# Nanobody Substitutions at the Surface of Ribonuclease VapC

The target was ribonuclease VapC from unclassified Candidatus Micrarchaeota.

Target sequence: MPTANNAVFVDSAFFIALIREKDENHQRAVELMDSSKGCLLFTSDIVFSEVVTFLQRKDGSRKACAVVGLLLKSDIEILYGGFDDFGEAISLMDNYNFLSFCDALSIVLANRNKTRKILSFDGDFDKIKGIERVY

Starting nanobody, numbered sequentially along the chain: QVQLVESGGGLVQPGGSLRLSCAASRSISDLLYVGWYRQAPGKERESVASHVIGDDPSYADSVKGRFTISRDNAKNTVYLQMNSLKPEDTAVYYCTTLSLRSRGLSWGQGTQVTVSS

In silico complex, binder last:
């Protein structure tokens, strides 16, 4: 199994930028995906849900379904938050009022997988102590 | 890593047609993105045509209506049909793919297209 030293959590904005050619961060997302070879990439079920729902609304069900198929065949691991993870995420939101539940859970799951690296174009992660945003 | 080999380039007169082929070493049905770029002497590489899975193809304004990207999943091949060719289309054409499975952007070695009388 790959080591946690090269583990990176992938957030919704990164996936959206990678998938939508007209996204202002599209080219950067492609470069980062290419340079991520050899890293363990993971995301959460709530990020996955957010991405699929966004694509369905913006680009239609055909594209959303096709992209879901590709993500499920990829080596990007989908982690599932449990009761204790949700509690930690809510606690984190109390400390950082700007965090959405999805972002807070992403931080909790990244910590559970022994990494503080988050692949994201959202600068709000820079406000969180101990988080290294990869962008 | 997807390996890509382009073919079908050559010398053609203005107004002529060429079909470029890009043979992939792995199934292209699992690719998020396939595309064609070109680079003319002294210029930056530019996107010509692209196809994200589940979308309609996209084209550079300079080639819209003249070029068509397509793929044949059974042959693992991406095509660029180029009609009504102009001297300005002269360039090395590169096939590109993006795979979520291998997490890589892959490029072919390129094929020369020359449009001159």
């Amino acid at each position: 199994m790959p080591t946690a030293n090269n583990a990176v959590f992938v957030d919704s904005a990164f996936f959206i930028a990678l998938i939508r050619e007209k996204d202002e961060n599209h080219q950067r997302a492609v470069e980062l995906m290419d340079s991520s070879k050899g890293c363990l990439l993971f995301t959460s079920d709530i990020v996955f849900s957010e991405v699929v729902t966004f694509l369905q609304r913006k680009d239609g069900s055909r594209k959303a379904c096709a992209v879901v198929g590709l993500l499920l065949k990829s080596d990007i691991e989908i982690l599932y938050g449990g009761f204790d993870d949700f509690g930690e995420a809510i606690s984190l939101m109390d400390n950082y009022n700007f965090l959405s539940f999805c972002d807070a859970l992403s931080i909790v799951l990244a910590n559970r997988n022994k990494t503080r690296k988050i692949l994201s174009f959202d600068g709000d992660f820079d406000k969180i102590k101990g988080i290294e945003r990869v962008y | 890593q997807v390996q890509l080999v382009e073919s079908g380039g050559g010398l053609v007169q203005p107004g002529g047609s060429l079909r470029l082929s890009c043979a992939a070493s792995r199934s292209i049905s699992d690719l998020l993105y396939v595309g064609w770029y070109r680079q003319a002497p002294g210029k930056e590489r530019e996107s010509v045509a692209s196809h994200v899975i589940g979308d309609d193809p996209s084209y550079a304004d300079s080639v819209k209506g003249r070029f068509t990207i397509s793929r044949d999943n059974a042959k693992n091949t991406v095509y660029l049909q180029m009609n009504s060719l102009k001297p300005e289309d002269t360039a090395v054409y590169y096939c590109t793919t993006l795979s979520l499975r291998s997490r890589g952007l892959s490029w072919g070695q390129g094929t020369q297209v020359t449009v001159s009388s």

Every structure and binding outcome here was computed rather than measured.

## Mutant 1

The substitutions p.Asp30His and p.Ile53Asn gave a large loss of predicted affinity. In the parent sequence, Asp30 of CDR1 formed a salt bridge with target Lys73, and Ile53 of CDR2 packed against the target's helical Ala66 and Leu70. The mutant could not be placed reliably, perhaps because it surrendered both a charge pair and a nonpolar contact.

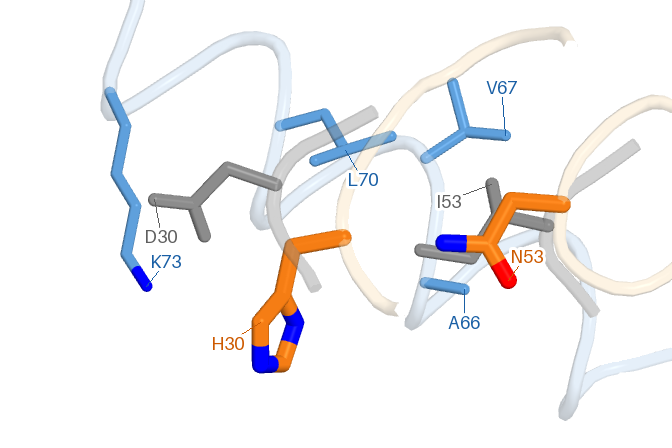
The p.Ile53Asn and p.Asp30His substitutions (old side chains gray, new orange) with target Ala66, Val67, Leu70 and Lys73 (blue). The close-ups each come from a single predicted structure, whose polar contacts are dashed; the description keeps to bonds found in a majority of the models.

## Mutant 2

With p.Ser58Val and p.Leu98Gly, the modelled interaction was much weaker than that of the parent sequence. Ser58 of CDR2 had only grazed target Glu21, whereas Leu98 of CDR3 had rested on target Leu18. No dependable pose emerged. Glycine offers no side chain for packing and loosens the backbone, either of which may have mattered.

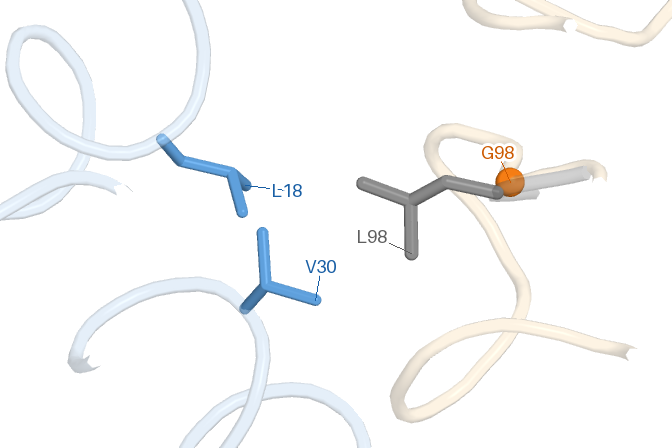
The p.Leu98Gly substitution, overlaid on the earlier pose, with target Leu18 and Val30.

## Mutant 3

The mutant carrying p.Tyr33Arg, p.Arg101Ala and p.Leu105Val was expected to bind more strongly and became the parent sequence. Where Tyr33 of CDR1 had brushed target Glu21, arginine packed against it, formed a salt bridge and hydrogen-bonded to target His26. In CDR3, Ala101 gave up only faint contacts, and Val105 stayed on target Val30 but lost a backbone hydrogen bond to target Asp34. Elsewhere, the binder's Arg103 gained packing and its Leu98 left target Leu18. Charge complementarity was a plausible benefit, although no substitution was tested alone.

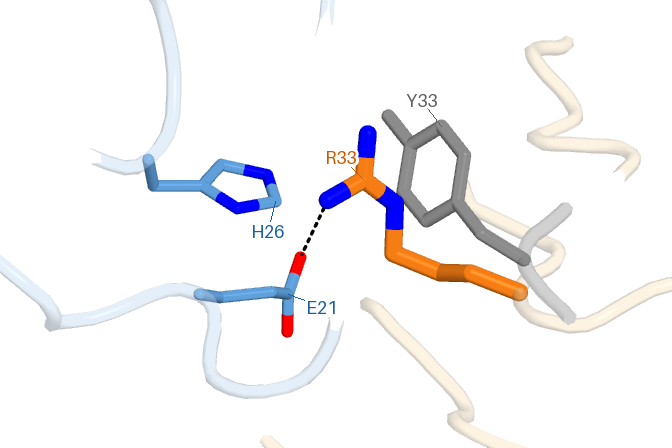
The p.Tyr33Arg substitution with target Glu21 and His26.

## Mutant 4

For p.Leu32Arg, p.Asp55Trp and p.Arg103Lys, the computed verdict was a severe loss. The binder's Leu32 had packed on target Ile19 and Leu70, and its Asp55 had paired with target Lys63. Its Arg103 had combined packing, hydrogen bonds to the backbone of target Ser36 and Cys39, and a salt bridge to target Asp75. Without a credible mutant pose, placing a charge against a nonpolar patch was only one possible cause.

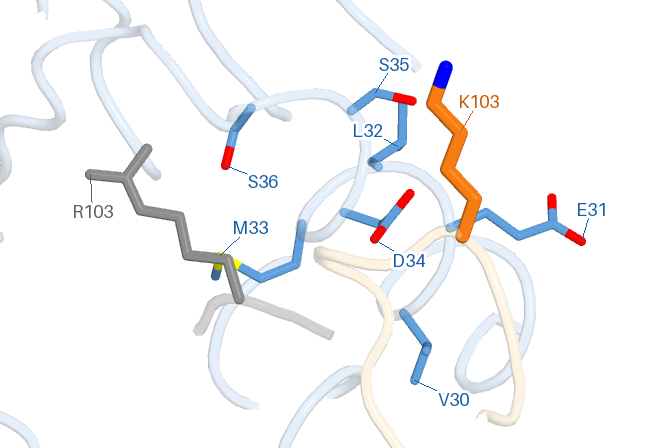
The p.Arg103Lys substitution, overlaid on the earlier pose, with target residues Val30 through Ser36.

## Mutant 5

The p.Leu31Thr, p.Ile53Ala and p.Asp56Gly mutant performed worse than the parent sequence in the prediction. Binder position 31 remained marginal, but Ala53 merely skimmed target Ala66 and Leu70, where isoleucine had packed. Gly56 lost a salt bridge to target Arg62, and binder Val52 stopped packing on target Glu21. The smaller side chains apparently loosened the hold of CDR2.

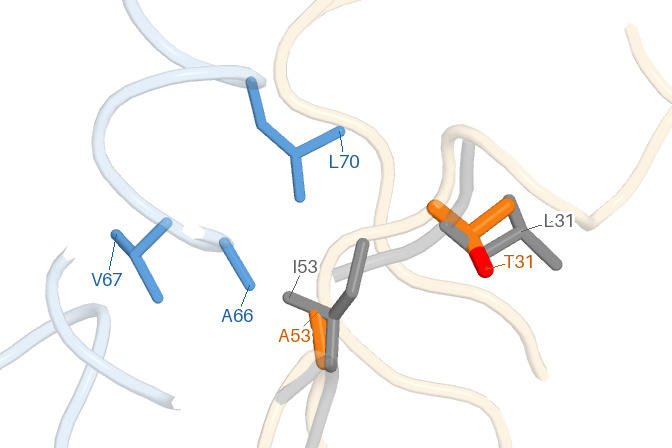
The p.Ile53Ala and p.Leu31Thr substitutions with target Ala66, Val67 and Leu70.

## Mutant 6

Combining p.Arg33Tyr, p.Ser102Gly and p.Arg103Ser lowered predicted affinity sharply. The restored Tyr33 packed on target Glu21 but lacked the salt bridge and the hydrogen bond to target His26. Binder position 102 stayed peripheral, while Ser103 replaced arginine's extensive network with a glancing contact at target Lys37. Two polar anchors vanished together, and their shares of the loss could not be separated.

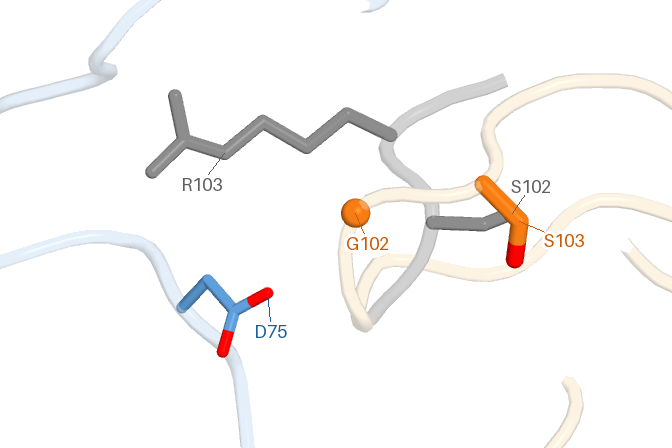
The p.Arg103Ser and p.Ser102Gly substitutions with target Asp75, the old binder overlaid on the new pose.

## Mutant 7

With p.Asp30Gly, p.Ile53Asn and p.Asp56Leu, the modelled interaction lost much of its strength. The salt bridges to target Lys73 and Arg62 disappeared, and Asn53 only brushed the target's Ala66 and Leu70. The binder's Arg33 and Val52 also ceased packing on target Glu21. A polar amide was presumably a poor replacement for isoleucine here, though the missing charges could equally have been responsible.

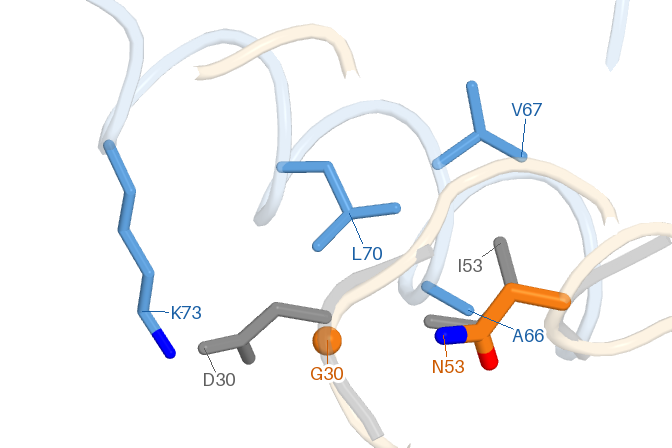
The p.Ile53Asn and p.Asp30Gly substitutions with target Ala66, Val67, Leu70 and Lys73.

## Mutant 8

The p.Gly54Phe, p.Arg103Ser and p.Gly104Ser mutant was expected to bind more tightly and was carried forward as the parent sequence. Gly54 of CDR2 had made a backbone hydrogen bond to target Arg62. Phenylalanine instead packed on target Arg62, Lys63 and Ala66, a suitable surface because long basic side chains have nonpolar stems. Ser103 and Ser104 made only light contacts.

The pose shifted, bringing binder Leu32 onto target Leu18 and framework Tyr37 into a hydrogen bond with target Gln27. Binder Arg33 exchanged its salt bridge for packing on target Val30, and binder Ile53 eased off target Ala66. Since p.Arg103Ser had also appeared in mutant 6, arginine's network was evidently dispensable in the right company.

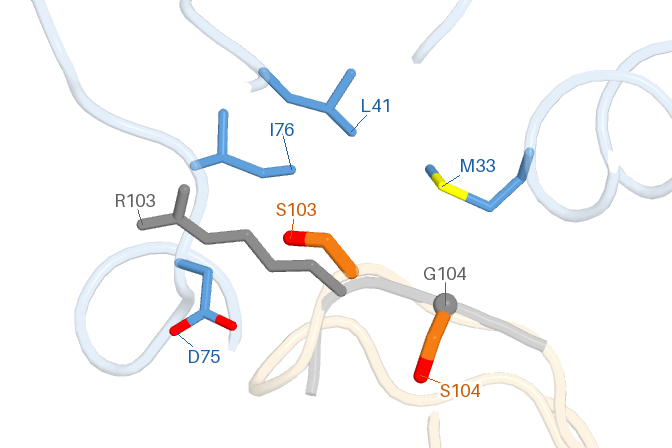
The p.Arg103Ser and p.Gly104Ser substitutions with target Met33, Leu41, Asp75 and Ile76, the old binder overlaid on the new pose.

## Mutant 9

The computed verdict on p.His51Tyr and p.Val52His was a large loss. Both original CDR2 residues had hydrogen-bonded through their backbones to target Glu21, and Val52 had also packed against it. The mutant found no convincing pose. Larger rings may have disturbed the close approach that backbone bonds require.

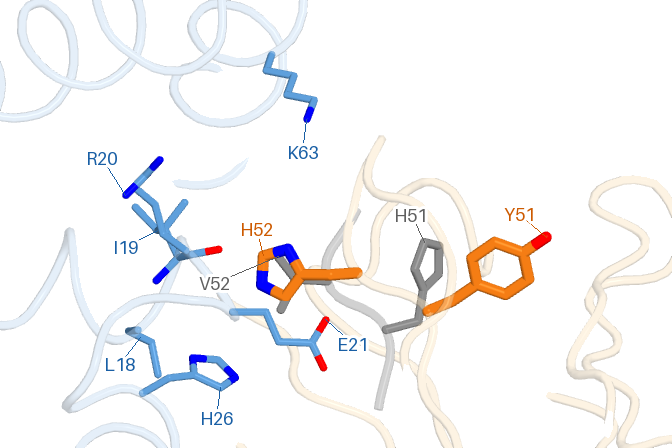
The p.Val52His and p.His51Tyr substitutions with target Leu18 through Glu21, His26 and Lys63.

## Mutant 10

Against the target, the p.Phe54Tyr and p.Leu100Gln mutant was predicted to perform far worse than the parent sequence. Phe54 had lain across target Arg62, Lys63 and Ala66, and Leu100 of CDR3 against target Leu70 and Leu71. The mutant's placement was uncertain, but both substitutions added polar groups, which are costly to bury without hydrogen-bonding partners.

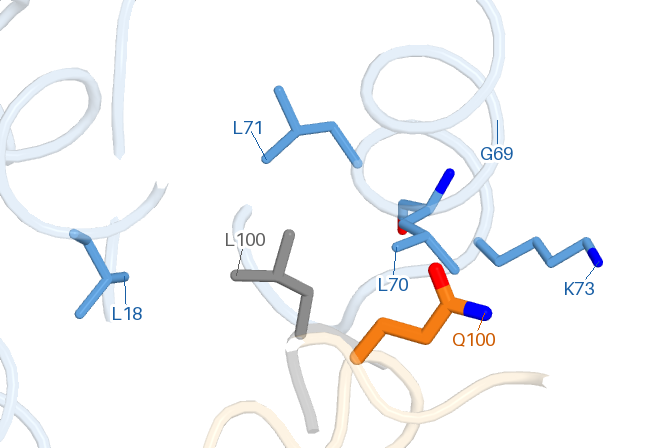
The p.Leu100Gln substitution, overlaid on the earlier pose, with target Leu18, Gly69, Leu70, Leu71 and Lys73.

## Mutant 11

The pair p.Ser58Ala and p.Leu98Val raised predicted affinity, and this mutant became the parent sequence. Ala58 packed on target Glu21 as serine had, while Val98 kept target Val30 but released target Leu18. Binder Ser103 gained a hydrogen bond to target Asp75, and binder His51 lost its backbone bond to target Glu21. These exchanges did not clearly explain the gain. Unlike the glycine of mutant 2, however, valine preserved a nonpolar side chain.

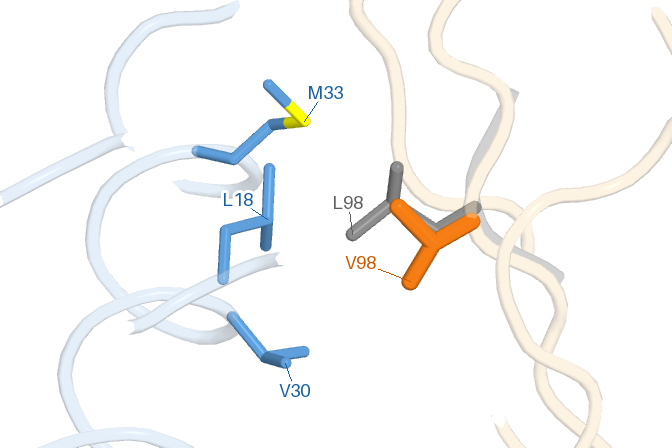
The p.Leu98Val substitution with target Leu18, Val30 and Met33.

## Mutant 12

With p.Ser50Leu, p.Ser99Ala and p.Val105Ile, the modelled interaction weakened. Leucine could not reproduce the hydrogen bond from Ser50 to target Glu21, and the binder's Val52 and Asp55 lost their bonds to that residue too. Ala99 shed only a faint contact. Ile105 traded target Met33 for Val30 and added a backbone bond to target Asp34, which seemingly could not offset the damage around the glutamate.

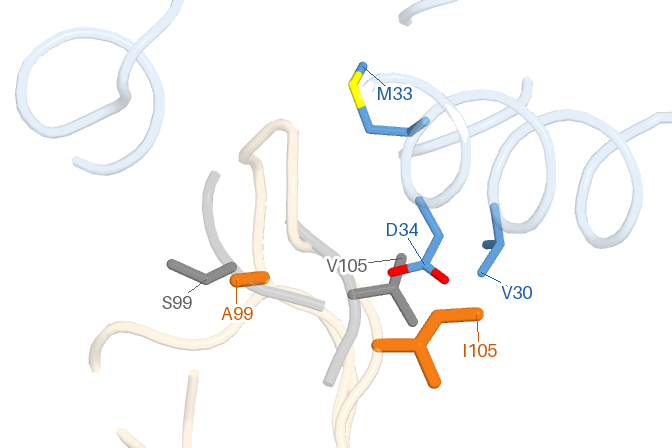
The p.Val105Ile and p.Ser99Ala substitutions with target Val30, Met33 and Asp34.

## Mutant 13

The p.Ser50Asn, p.Val52Thr and p.Phe54Pro mutant was expected to bind far more weakly than the parent sequence. Ser50 and Val52 had held target Glu21, while Phe54 had covered target Arg62, Lys63 and Ala66. No trustworthy pose resulted. Proline removed the aromatic surface and may have distorted CDR2 just as two of its other contacts were altered.

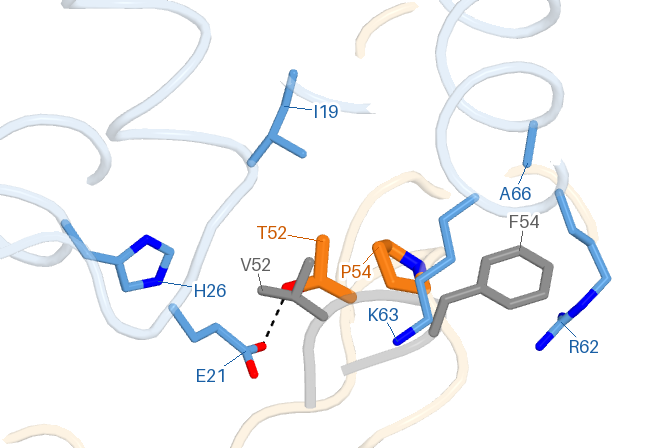
The p.Val52Thr and p.Phe54Pro substitutions with target Ile19, Glu21, His26, Arg62, Lys63 and Ala66.

## Mutant 14

For p.Val52Ile, p.Asp55Asn and p.Asp56Glu, the computed verdict was a loss. Ile52 still packed on target Glu21 but lacked valine's backbone hydrogen bond. Asn55 relieved a like-charge approach to target Asp59, yet lost its contacts with target Glu21 and reduced the salt bridge with target Lys63 to hydrogen bonding and packing. Glu56 made no lasting contact, and packing on target Val30 and Asp34 diminished. Even conservative changes appeared to unsettle this loop.

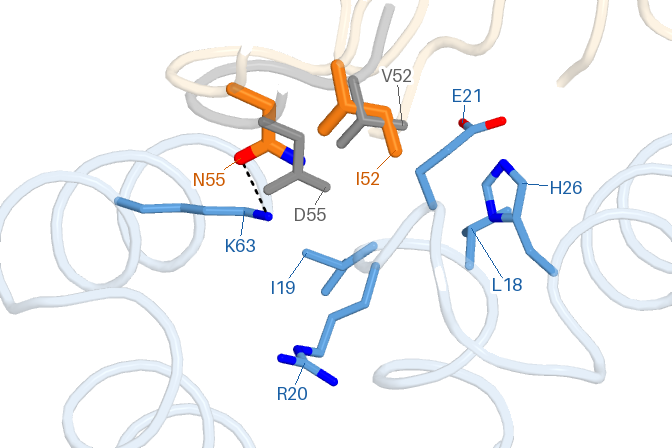
The p.Val52Ile and p.Asp55Asn substitutions with target Leu18 through Glu21, His26 and Lys63.

## Mutant 15

The p.Phe54Trp, p.Asp56Tyr and p.Ser103Thr mutant fared worse than the parent sequence in the prediction. Tryptophan reached the same three target residues as phenylalanine, and Tyr56 found no stable partner. Thr103 packed on target Leu41 and Ile76 but gave up serine's hydrogen bond to target Asp75, while binder Trp107 stopped packing on target Asp34. The added bulk apparently did not repay these losses.

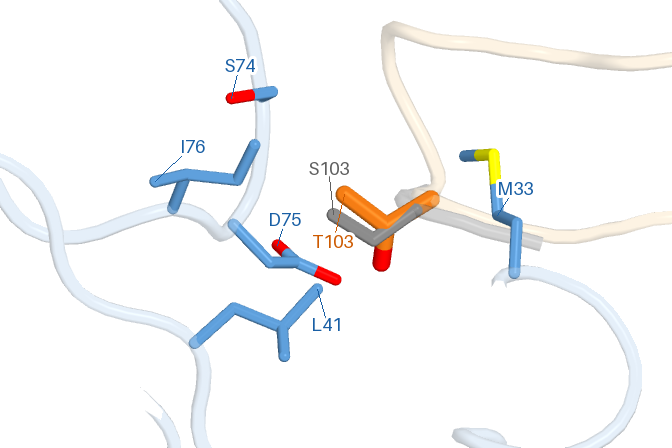
The p.Ser103Thr substitution with target Met33, Leu41, Ser74, Asp75 and Ile76.

## Mutant 16

Together, p.Ile53Asp, p.Ala58Lys and p.Ala101Tyr caused a steep fall in predicted affinity. Ile53 had lain lightly against target Lys63, Ala66 and Leu70, Ala58 had packed on target Glu21, and Ala101 had shared a main-chain hydrogen bond with target Asp75. The mutant had no reliable pose. A carboxylate near target Leu70, or crowding where the alanines had sat, could have been responsible.

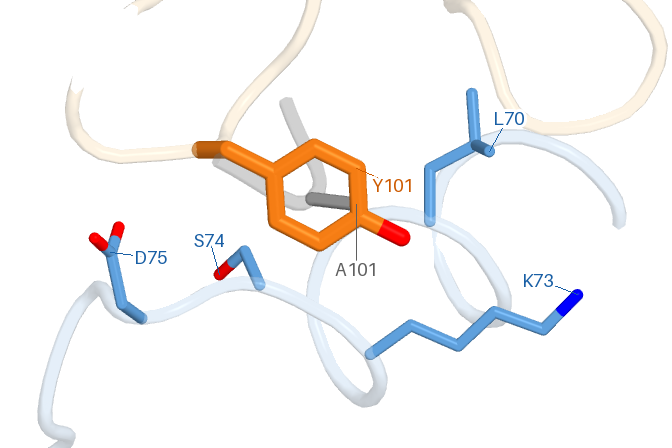
The p.Ala101Tyr substitution with target Leu70, Lys73, Ser74 and Asp75.

## Mutant 17

With p.Arg33Asp and p.Ala101His, the modelled interaction lost strength relative to the parent sequence. Asp33 kept the hydrogen bond to target His26, but abandoned target Val30 and brought a negative charge close to target Glu21. His101 retained the main-chain bond to target Asp75 and added a bond to the backbone of target Lys73. Repulsion and lost packing at binder position 33 were therefore the likelier causes.

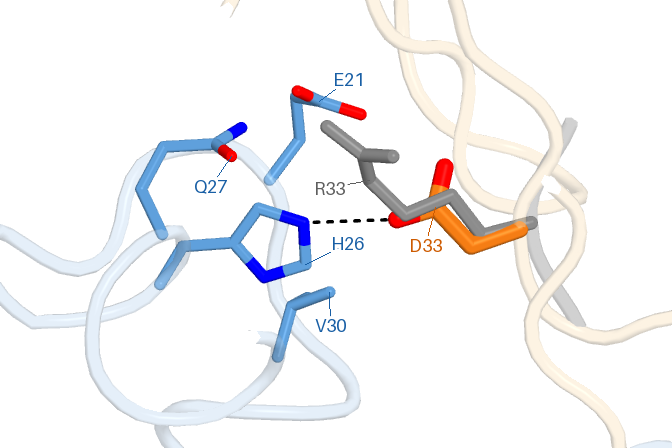
The p.Arg33Asp substitution with target Glu21, His26, Gln27 and Val30.

## The final design

Mutant 11 was the best design overall, with a confidently modelled interface and far better predicted binding than the start. It carried p.Tyr33Arg, p.Gly54Phe, p.Ser58Ala, p.Leu98Val, p.Arg101Ala, p.Arg103Ser, p.Gly104Ser and p.Leu105Val.

Final sequence: QVQLVESGGGLVQPGGSLRLSCAASRSISDLLRVGWYRQAPGKERESVASHVIFDDPAYADSVKGRFTISRDNAKNTVYLQMNSLKPEDTAVYYCTTVSLASSSVSWGQGTQVTVSS

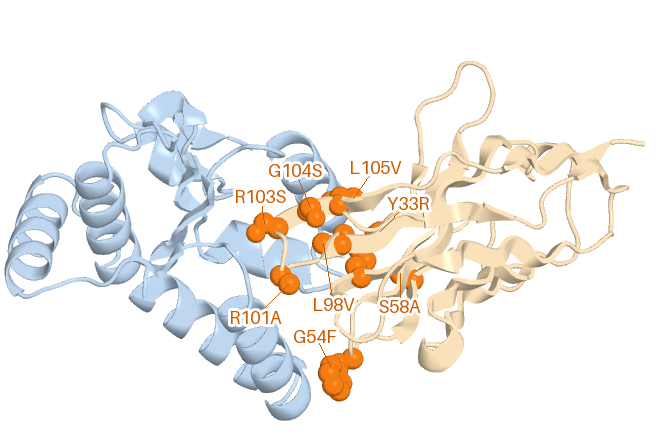
The final complex, with the target pale blue, the binder pale orange and side chains differing from the start as orange spheres.

## What the predictions favored

Because substitutions always came in groups, each preference remained an inference. The predictions favored a close fit around target Glu21, supplied by the binder's Ser50 hydroxyl, Val52 backbone, compact Ala58 and Asp55, which also paired with target Lys63. At binder position 33 they favored arginine, reaching target His26 and Val30.

They also favored nonpolar side chains against the target helices: Leu32 on target Leu18 and Ile19, Ile53 near target Leu70, Phe54 across target Arg62, Lys63 and Ala66, Val98 on target Val30, Leu100 on target Leu70 and Leu71, and Val105 on target Met33. Hydrogen bonds completed the interface, from binder Ala101 and Ser103 to target Asp75, and from framework Tyr37 and Trp107 to target Gln27 and Asp34, respectively.

The predictions disfavored mutants that put polar or charged groups at binder positions 32, 53 or 100, removed the side chain at 98, placed an acid at 33, or enlarged the CDR2 residues holding target Glu21.